The target was an XkdW family protein from Bacillaceae, with the sequence: MNIALAIMQLFPNAKPMEDFLVMDEGEGQFIAEWHINAPIPTEEELEKAWEEYLANKSEPKPTPEEIIENLEQENEQLKEKIELIQQALDDLILSGGGL

The starting binder was a nanobody, numbered here sequentially along its chain: QVQLVESGGGLVQAGGSLRLSCAASGILSRFNELAWYRQDPGKQRALVARITRRGRTDYDDSVKGRFTISRDNAKNTVHLQMNSLKPEDTAVYYCNAVDYNEPVMYWGQGTQVTVSS

Predicted structure:
């Protein structure tokens, strides 16, 4: 059972690492922090939510941190493309680019 | 199941160097963030260095220019090169990894670094 995904099944709008924190220090997962305005789920509630997650499984939604990393990658790729375009324009100017 | 195992700690004189290593039992490239934290007695763990999957690094101001975090995805290890060590660097150092798809924060058991005058 993945406790963090079970929590997100019970609380679809909860933000991991902000509204709750699940840790693993080498001996299994546990809830380290709970900031959701609701009681901490029991083990039985988590198990039921996990079974529901598996039954309804789809591609995971990206986390805010994954979105940030993807945007950073896109920004870096765009910067590289801009530099290549600027270099090509500079080359055209220096070589007297034909009209 | 992810296991993180730190090594490379020990006793060193001030001005010396240590290289900490963290071996992961899984594929290291899955983790969006890898980090080293330190813990002083009676305090919360504090970030020392962080590296993203794409190689962007962040450092605590107290270690900038002296410490370098790096990752080796082929060997499933993350390293902290610690140079110009000071007695203030004495702490337990923990390896930390985050996979946002799980989303779970993983910790190793820690390695002691002791810097003597």
């Amino acid at each position: 059972m993945n406790i963090a995904l079970a929590i997100m099944q019970l609380f679809p709008n909860a933000k991991p690492m902000e509204d709750f924190l699940v840790m693993d220090e080498g001996e299994g997962q546990f809830i380290a922090e709970w900031h959701i305005n609701a009681p901490i789920p029991t083990e039985e509630e988590l198990e039921k939510a996990w079974e529901e997650y598996l039954a309804n499984k789809s591609e995971p939604k990206p986390t805010p941190e994954e979105i940030i990393e993807n945007l950073e990658q896109e920004n870096e790729q765009l910067k590289e493309k801009i530099e290549l375009i600027q270099q090509a324009l500079d080359d055209l100017i220096l070589s007297g680019g034909g009209l | 199941q992810v296991q993180l195992v730190e090594s490379g700690g020990g006793l060193v004189q001030a001005g010396g160097s240590l290289r900490l290593s963290c071996a992961a039992s899984g594929i290291l490239s899955r983790f969006n963030e890898l980090a080293w934290y330190r813990q002083d007695p009676g305090k919360q763990r504090a970030l020392v260095a962080r590296i993203t999957r794409r190689g962007r690094t962040d450092y605590d101001d107290s270690v900038k220019g002296r410490f370098t975090i790096s990752r080796d995805n082929a060997k499933n290890t993350v390293h902290l090169q610690m140079n110009s060590l000071k007695p203030e660097d004495t702490a337990v150092y923990y390896c930390n990894a985050v996979d946002y798809n799980e989303p779970v924060m993983y910790w190793g058991q820690g390695t002691q670094v002791t810097v003597s005058s």

Every structure and outcome below was predicted by computation, and none was measured.

Step 1 made the substitutions T52N/R54L in the binder's CDR2 loop, and the design ranked about the same. Position 52 had no lasting contact with the target as either residue. Arg54 had grazed target Glu69, and leucine merely grazed Ile68 instead, so little seemed to depend on it. The starting design remained the baseline.

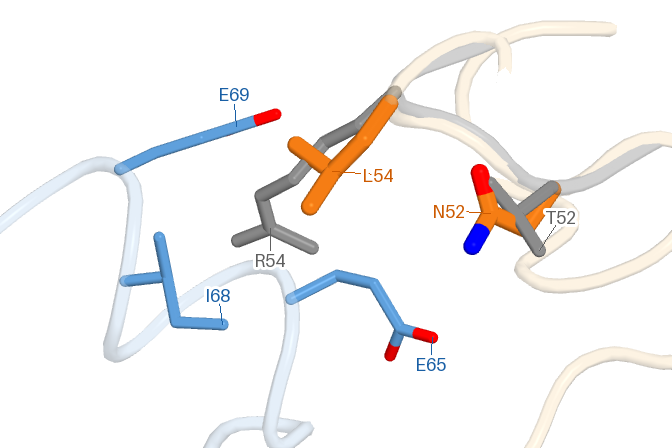
T52N/R54L near target Glu65, Ile68 and Glu69, with the old binder laid onto the new pose (old side chains gray, new ones orange, target residues blue). Each close-up shows one of several predicted models, with close polar atoms joined by dashes; the text counts only contacts that most of the models share.

Step 2, Y100K/V104L in CDR3, was predicted to impair binding severely. Binder Tyr100 had rested against target Thr63, and Val104 against target Val22, Met23 and Gln29, but the variant could not be placed reliably. Leucine branches farther from the backbone than valine and may have fitted that site poorly, although the two substitutions were not separated. Neither was kept.

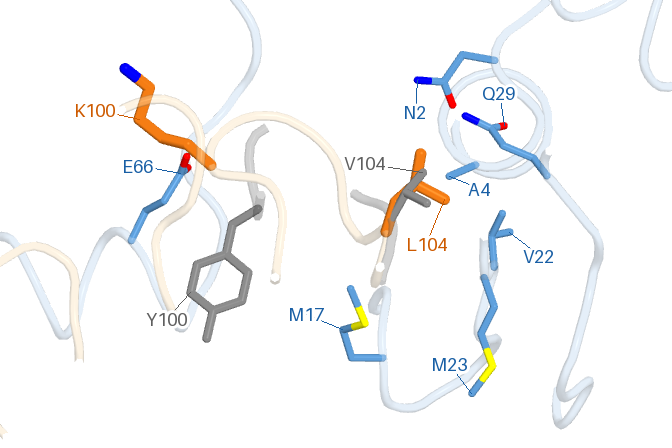
Y100K/V104L laid onto the earlier pose, with target residues including Val22, Met23, Gln29 and Glu66.

With E102N/P103F, step 3 produced a design that ranked better. Binder residue 102 kept its backbone hydrogen bond to target Asn2. Pro103 had lain against target Ala4, Met8 and Pro16, whereas phenylalanine met Leu5, Met8 and Pro16. A large aromatic ring plausibly covered this nonpolar patch more fully, though the gain belonged to the pair. Both substitutions entered the baseline.

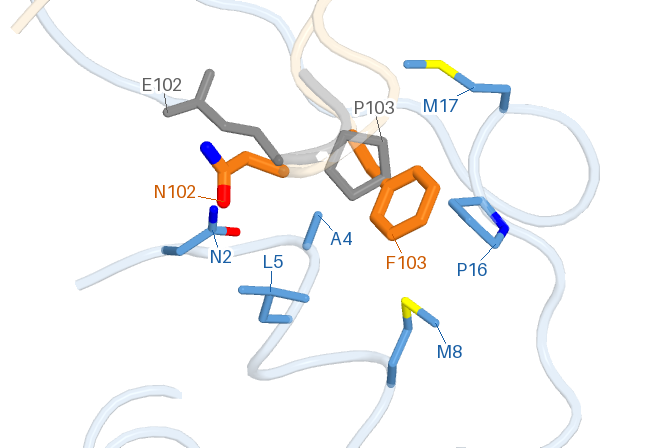
E102N/P103F beside target Asn2, Ala4, Leu5, Met8 and Pro16, with the old binder laid onto the new pose.

Step 4 introduced R53H/V104N, giving what was expected to be a far weaker binder. In the baseline, Arg53 formed a salt bridge with target Glu69, and Val104 touched target Val22 and Gln29. No dependable arrangement emerged for the variant. Histidine is mostly uncharged, and asparagine puts a polar amide where a hydrocarbon had been, so either could have contributed. The pair was discarded.

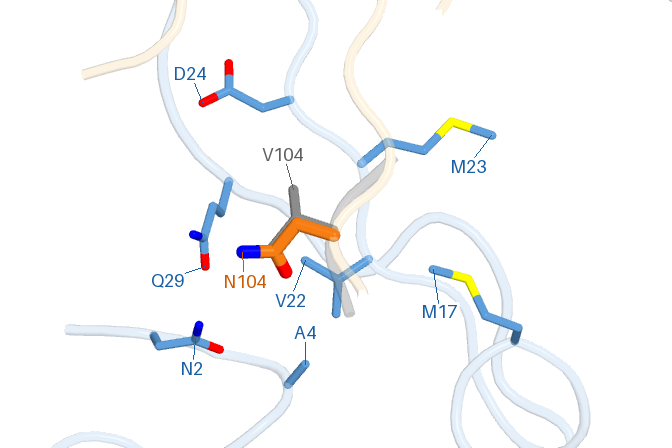
V104N superimposed on the earlier pose, near target Val22, Met23, Asp24 and Gln29.

In step 5, G55P/Y100K was predicted to improve binding. Binder position 55 made no persistent contact before or after, and Lys100 lost the tyrosine's faint contact with target Met17. The binder shifted, bringing its Val98 against Met17 and breaking the backbone hydrogen bond between its Asn102 and target Asn2. Proline may have stiffened CDR2, but contacts at the substituted sites did not explain the gain. Both changes were carried forward, and the acceptance of Lys100 made Leu104 the likelier cause of the loss in step 2.

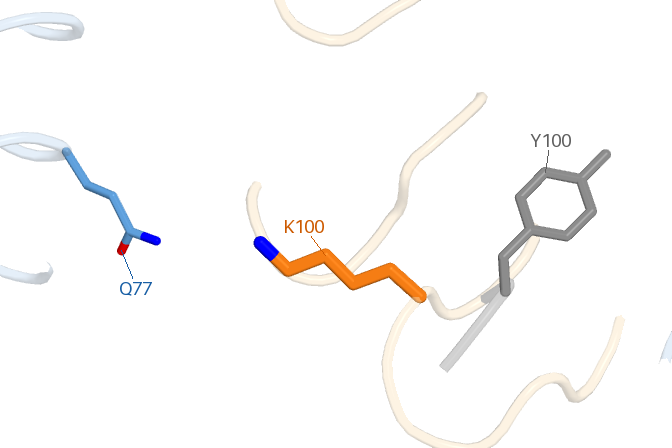
Y100K and target Gln77, with the old binder laid onto the new pose.

Step 6, R53G/N102E, left the ranking essentially unchanged. Binder Arg53 no longer had a stable partner, and glycine only brushed target Glu69 and Gln73. Asn102 had sat against target Asn2, while glutamate made glancing contacts with Asn2, Ala4 and Leu5. Neither of the replaced side chains appeared essential, and the baseline stood.

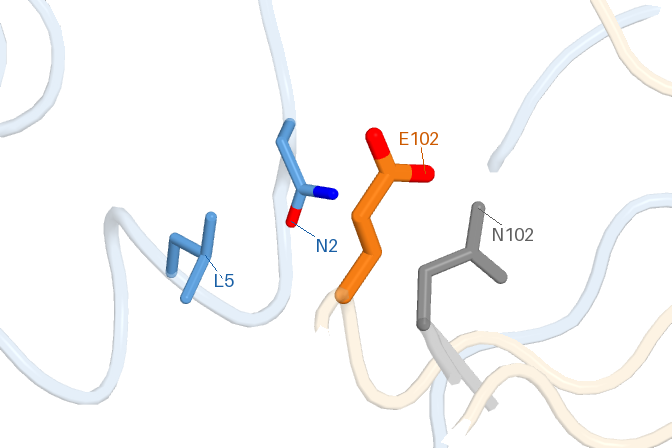
N102E beside target Asn2 and Leu5.

Step 7 combined N102R/F103M/Y106W, and the modelled interface deteriorated sharply. All three binder positions had been engaged: Asn102 with target Asn2, Phe103 with Leu5, Met8 and Pro16, and Tyr106 with Asp24. The variant had no trustworthy placement. Flexible methionine may have replaced the flat ring poorly, or the larger arginine and tryptophan may have crowded their sites. None was retained.

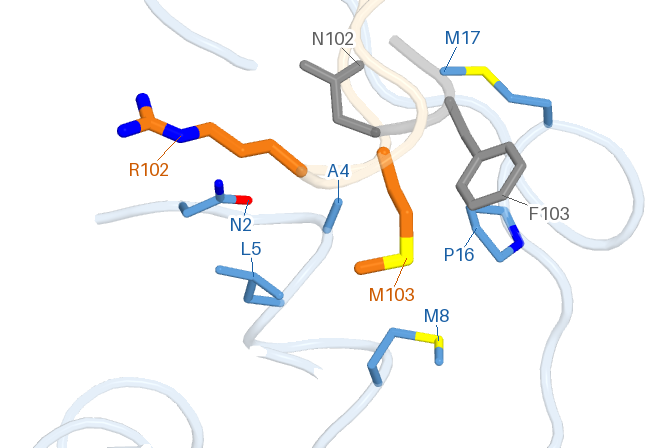
N102R/F103M with target residues including Asn2, Leu5, Met8 and Pro16.

The V104L/M105E variant of step 8 ranked far worse. Binder Val104 had contacted target Val22, Met23 and Gln29. Met105 had lain against target Leu21 and Met23 while its backbone hydrogen-bonded to those of Val22 and Asp24, as neighbouring strands do in a β-sheet. No convincing complex was found after the change. Burying a charged glutamate against nonpolar side chains would probably be costly, and Leu104 was already suspect. The baseline was kept.

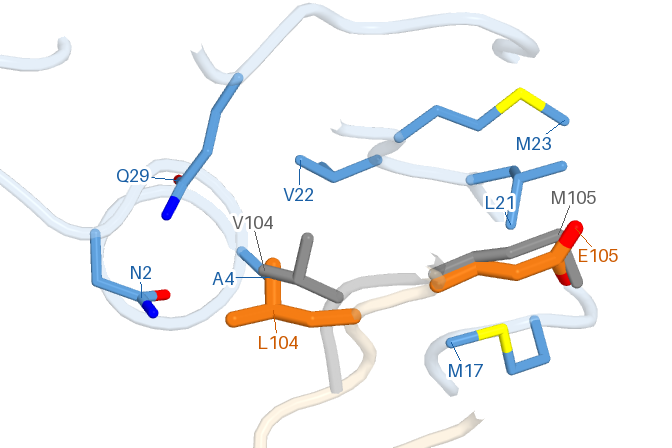
V104L/M105E laid onto the earlier pose, beside target Leu21, Val22, Met23 and Gln29.

In step 9, R53G/V104I was predicted to be tolerated, without a clear gain. Binder position 53 stayed free of lasting contacts, and Ile104 kept only target Gln29 among the valine's partners. Elsewhere, binder Arg54 and Lys100 gained salt bridges to target Glu72 and Glu69, respectively, and Asn102 recovered its backbone hydrogen bond to target Asn2, while Val98 left target Met17. The gains and losses may have offset each other, and the variant was not adopted.

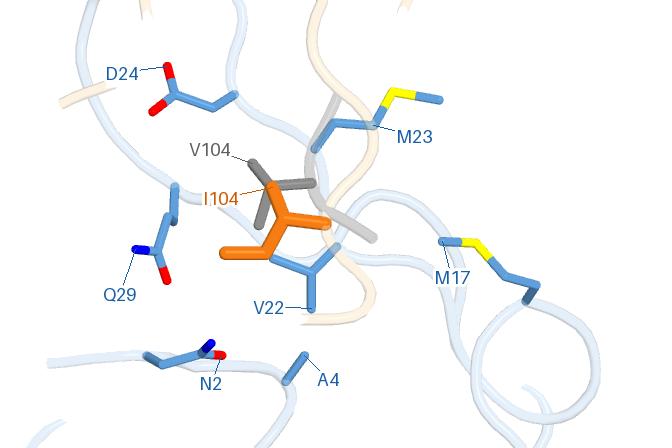
V104I among target Asn2, Val22, Met23 and Gln29.

Step 10 tried K100Y/V104I and ranked level with the baseline. Neither lysine nor tyrosine at binder position 100 held a steady contact. Ile104 again leaned on target Gln29, the hydrogen bond to target Asn2 returned, and the contact between binder Val98 and target Met17 disappeared. Isoleucine shares valine's branching at the β-carbon, which may explain why it was accommodated. The baseline did not change.

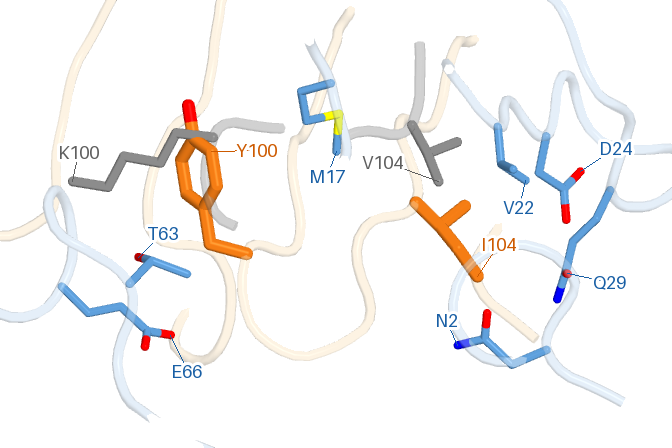
K100Y/V104I with target residues including Asn2, Val22, Gln29, Thr63 and Glu66.

Step 11 brought together R53G/N102E/V104I, and the result was expected to be a stronger binder. Its Glu102 formed a backbone hydrogen bond to target Asn2, where asparagine had simply touched it. Ile104 contacted target Asn2 and Gln29 instead of Val22, Met23 and Gln29. Position 53 remained unengaged, and Val98 loosened from target Met17. Steps 6 and 9 had each contained two of these substitutions without benefit, suggesting that Glu102 and Ile104 worked together, perhaps around Asn2. All three joined the baseline.

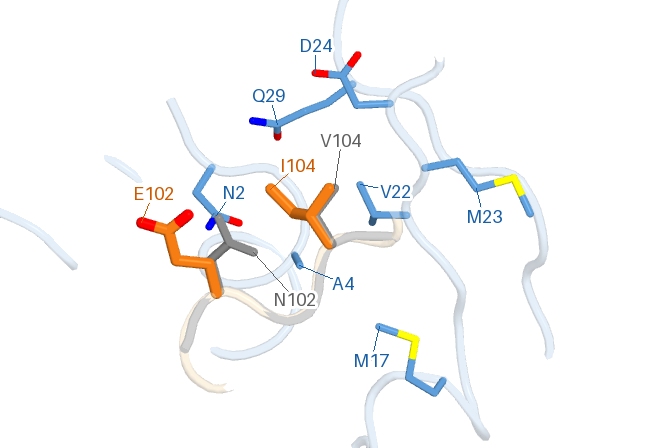
N102E/V104I near target Asn2, Val22, Met23 and Gln29.

Step 12, P55S/I104V/M105Q, was predicted to be highly damaging. Binder position 55 still had no regular partner, and Val104 resumed its earlier contacts with target Val22, Met23 and Gln29. Gln105 preserved the backbone pairing, but its side chain met target Met17 and Leu21 instead of Leu21 and Met23. Since valine had served in earlier baselines, a polar amide on this nonpolar surface was a plausible cause, although the other changes could have added to the loss. The variant was set aside.

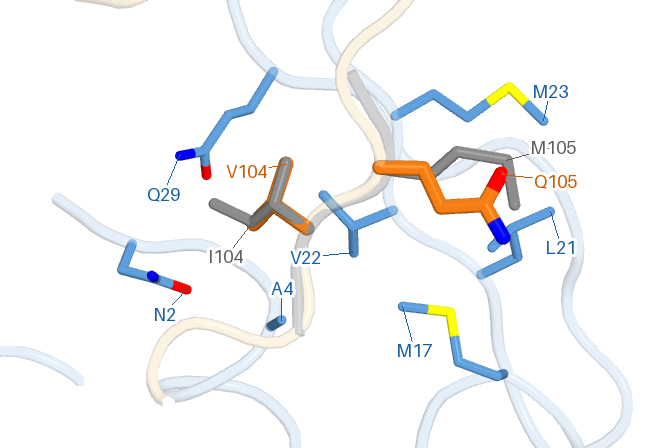
I104V/M105Q beside target Met17, Leu21, Val22, Met23 and Gln29.

After M105H/Y106L in step 13, the design ranked far below the baseline. Binder Met105 had covered target Leu21 and Met23, and Tyr106 had lain against target Asp24, but the new residues could not be located with confidence. A rigid, polar histidine may have been unable to follow the surface as methionine did, and leucine removed the neighbouring aromatic ring. Both were dropped.

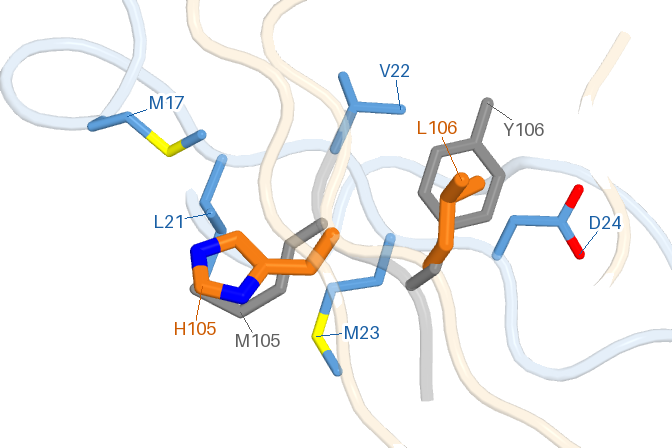
M105H/Y106L with target Met17, Leu21, Val22, Met23 and Asp24.

For V98T/I104R, step 14 predicted a large loss of binding. Binder Val98 had only skimmed target Met17, whereas Ile104 had been seated against target Asn2 and Gln29. The variant's position on the target was uncertain. A long, charged arginine in a site that had accepted compact hydrocarbons seemed the more probable cause, though threonine could not be cleared. The baseline stayed as it was.

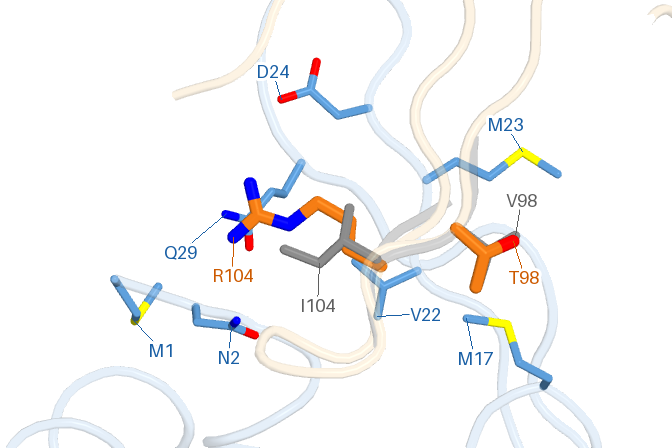
V98T/I104R laid onto the earlier pose, near target Asn2, Met17, Val22 and Gln29.

Step 15 made N32S/R56G, in CDR1 and CDR2 respectively, and was predicted to be advantageous. Neither binder position touched the target consistently before or after, although Val98 settled back against target Met17. The smaller residues may have acted through loop shape, but direct contacts offered no explanation. The pair was added to the baseline.

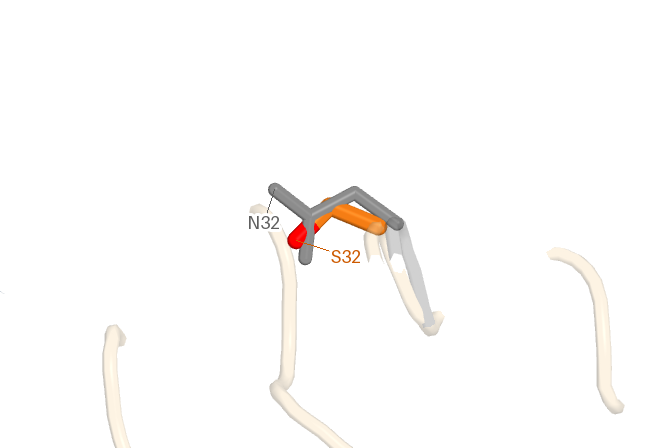
N32S with the old binder laid onto the new pose and no target residue close enough to draw.

With T57V/N101D in step 16, predicted binding hardly changed. Binder position 57 made no sustained contact as either residue, and aspartate at 101 brushed target Leu5 just as asparagine had. Both sites appeared peripheral, and the substitutions were not kept.

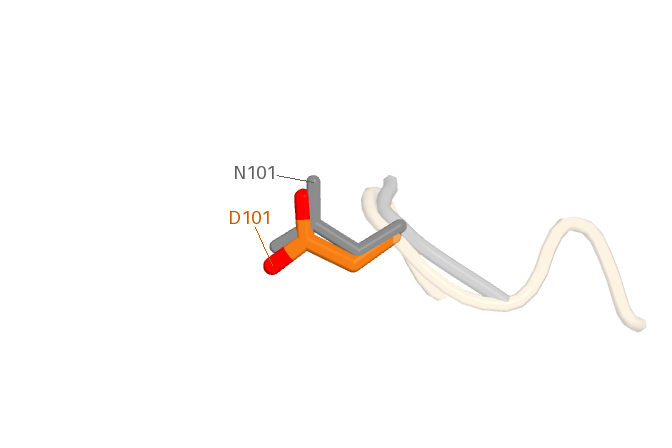
N101D, with no target residue close enough to draw.

The best design was therefore that of step 15, which ranked far better than the start and had a confidently predicted interface. It carried N32S/R53G/G55P/R56G/Y100K/P103F/V104I, position 102 having returned to glutamate.

Its sequence was: QVQLVESGGGLVQAGGSLRLSCAASGILSRFSELAWYRQDPGKQRALVARITGRPGTDYDDSVKGRFTISRDNAKNTVHLQMNSLKPEDTAVYYCNAVDKNEFIMYWGQGTQVTVSS

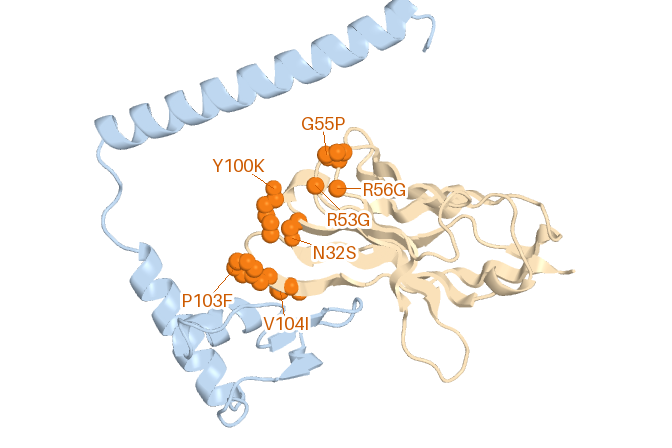
The final complex, with the target pale blue, the binder pale orange and the side chains that differ from the start as orange spheres.

Overall, the predictions favored a binder that paired with the target's strand from Leu21 to Asp24, using the backbones of binder Met105 and Trp107. Side chains surrounded this pairing: Met105 covered target Leu21 and Met23, Tyr106 met target Asp24, and Trp107 lay against target Met23 and Glu25. Nearby, the aromatic Phe103 occupied the target's nonpolar patch of Leu5, Met8 and Pro16. Binder position 104 favored a β-branched hydrocarbon, with isoleucine contacting target Asn2, Val22 and Gln29 and doing best alongside Glu102, which made a backbone hydrogen bond to Asn2. Binder Val98 on target Met17 and a salt bridge from framework Arg45 to target Glu25 completed the interface.

The predictions disfavored designs with polar or charged residues at binder position 105, with leucine, asparagine or arginine at 104, or with replacements for Phe103 or Tyr106, although each of these was tested only alongside other substitutions. They favored keeping this largely hydrophobic stretch intact and varying the more permissive positions in CDR1, CDR2 and at 100 and 101, where any benefit appeared to be indirect.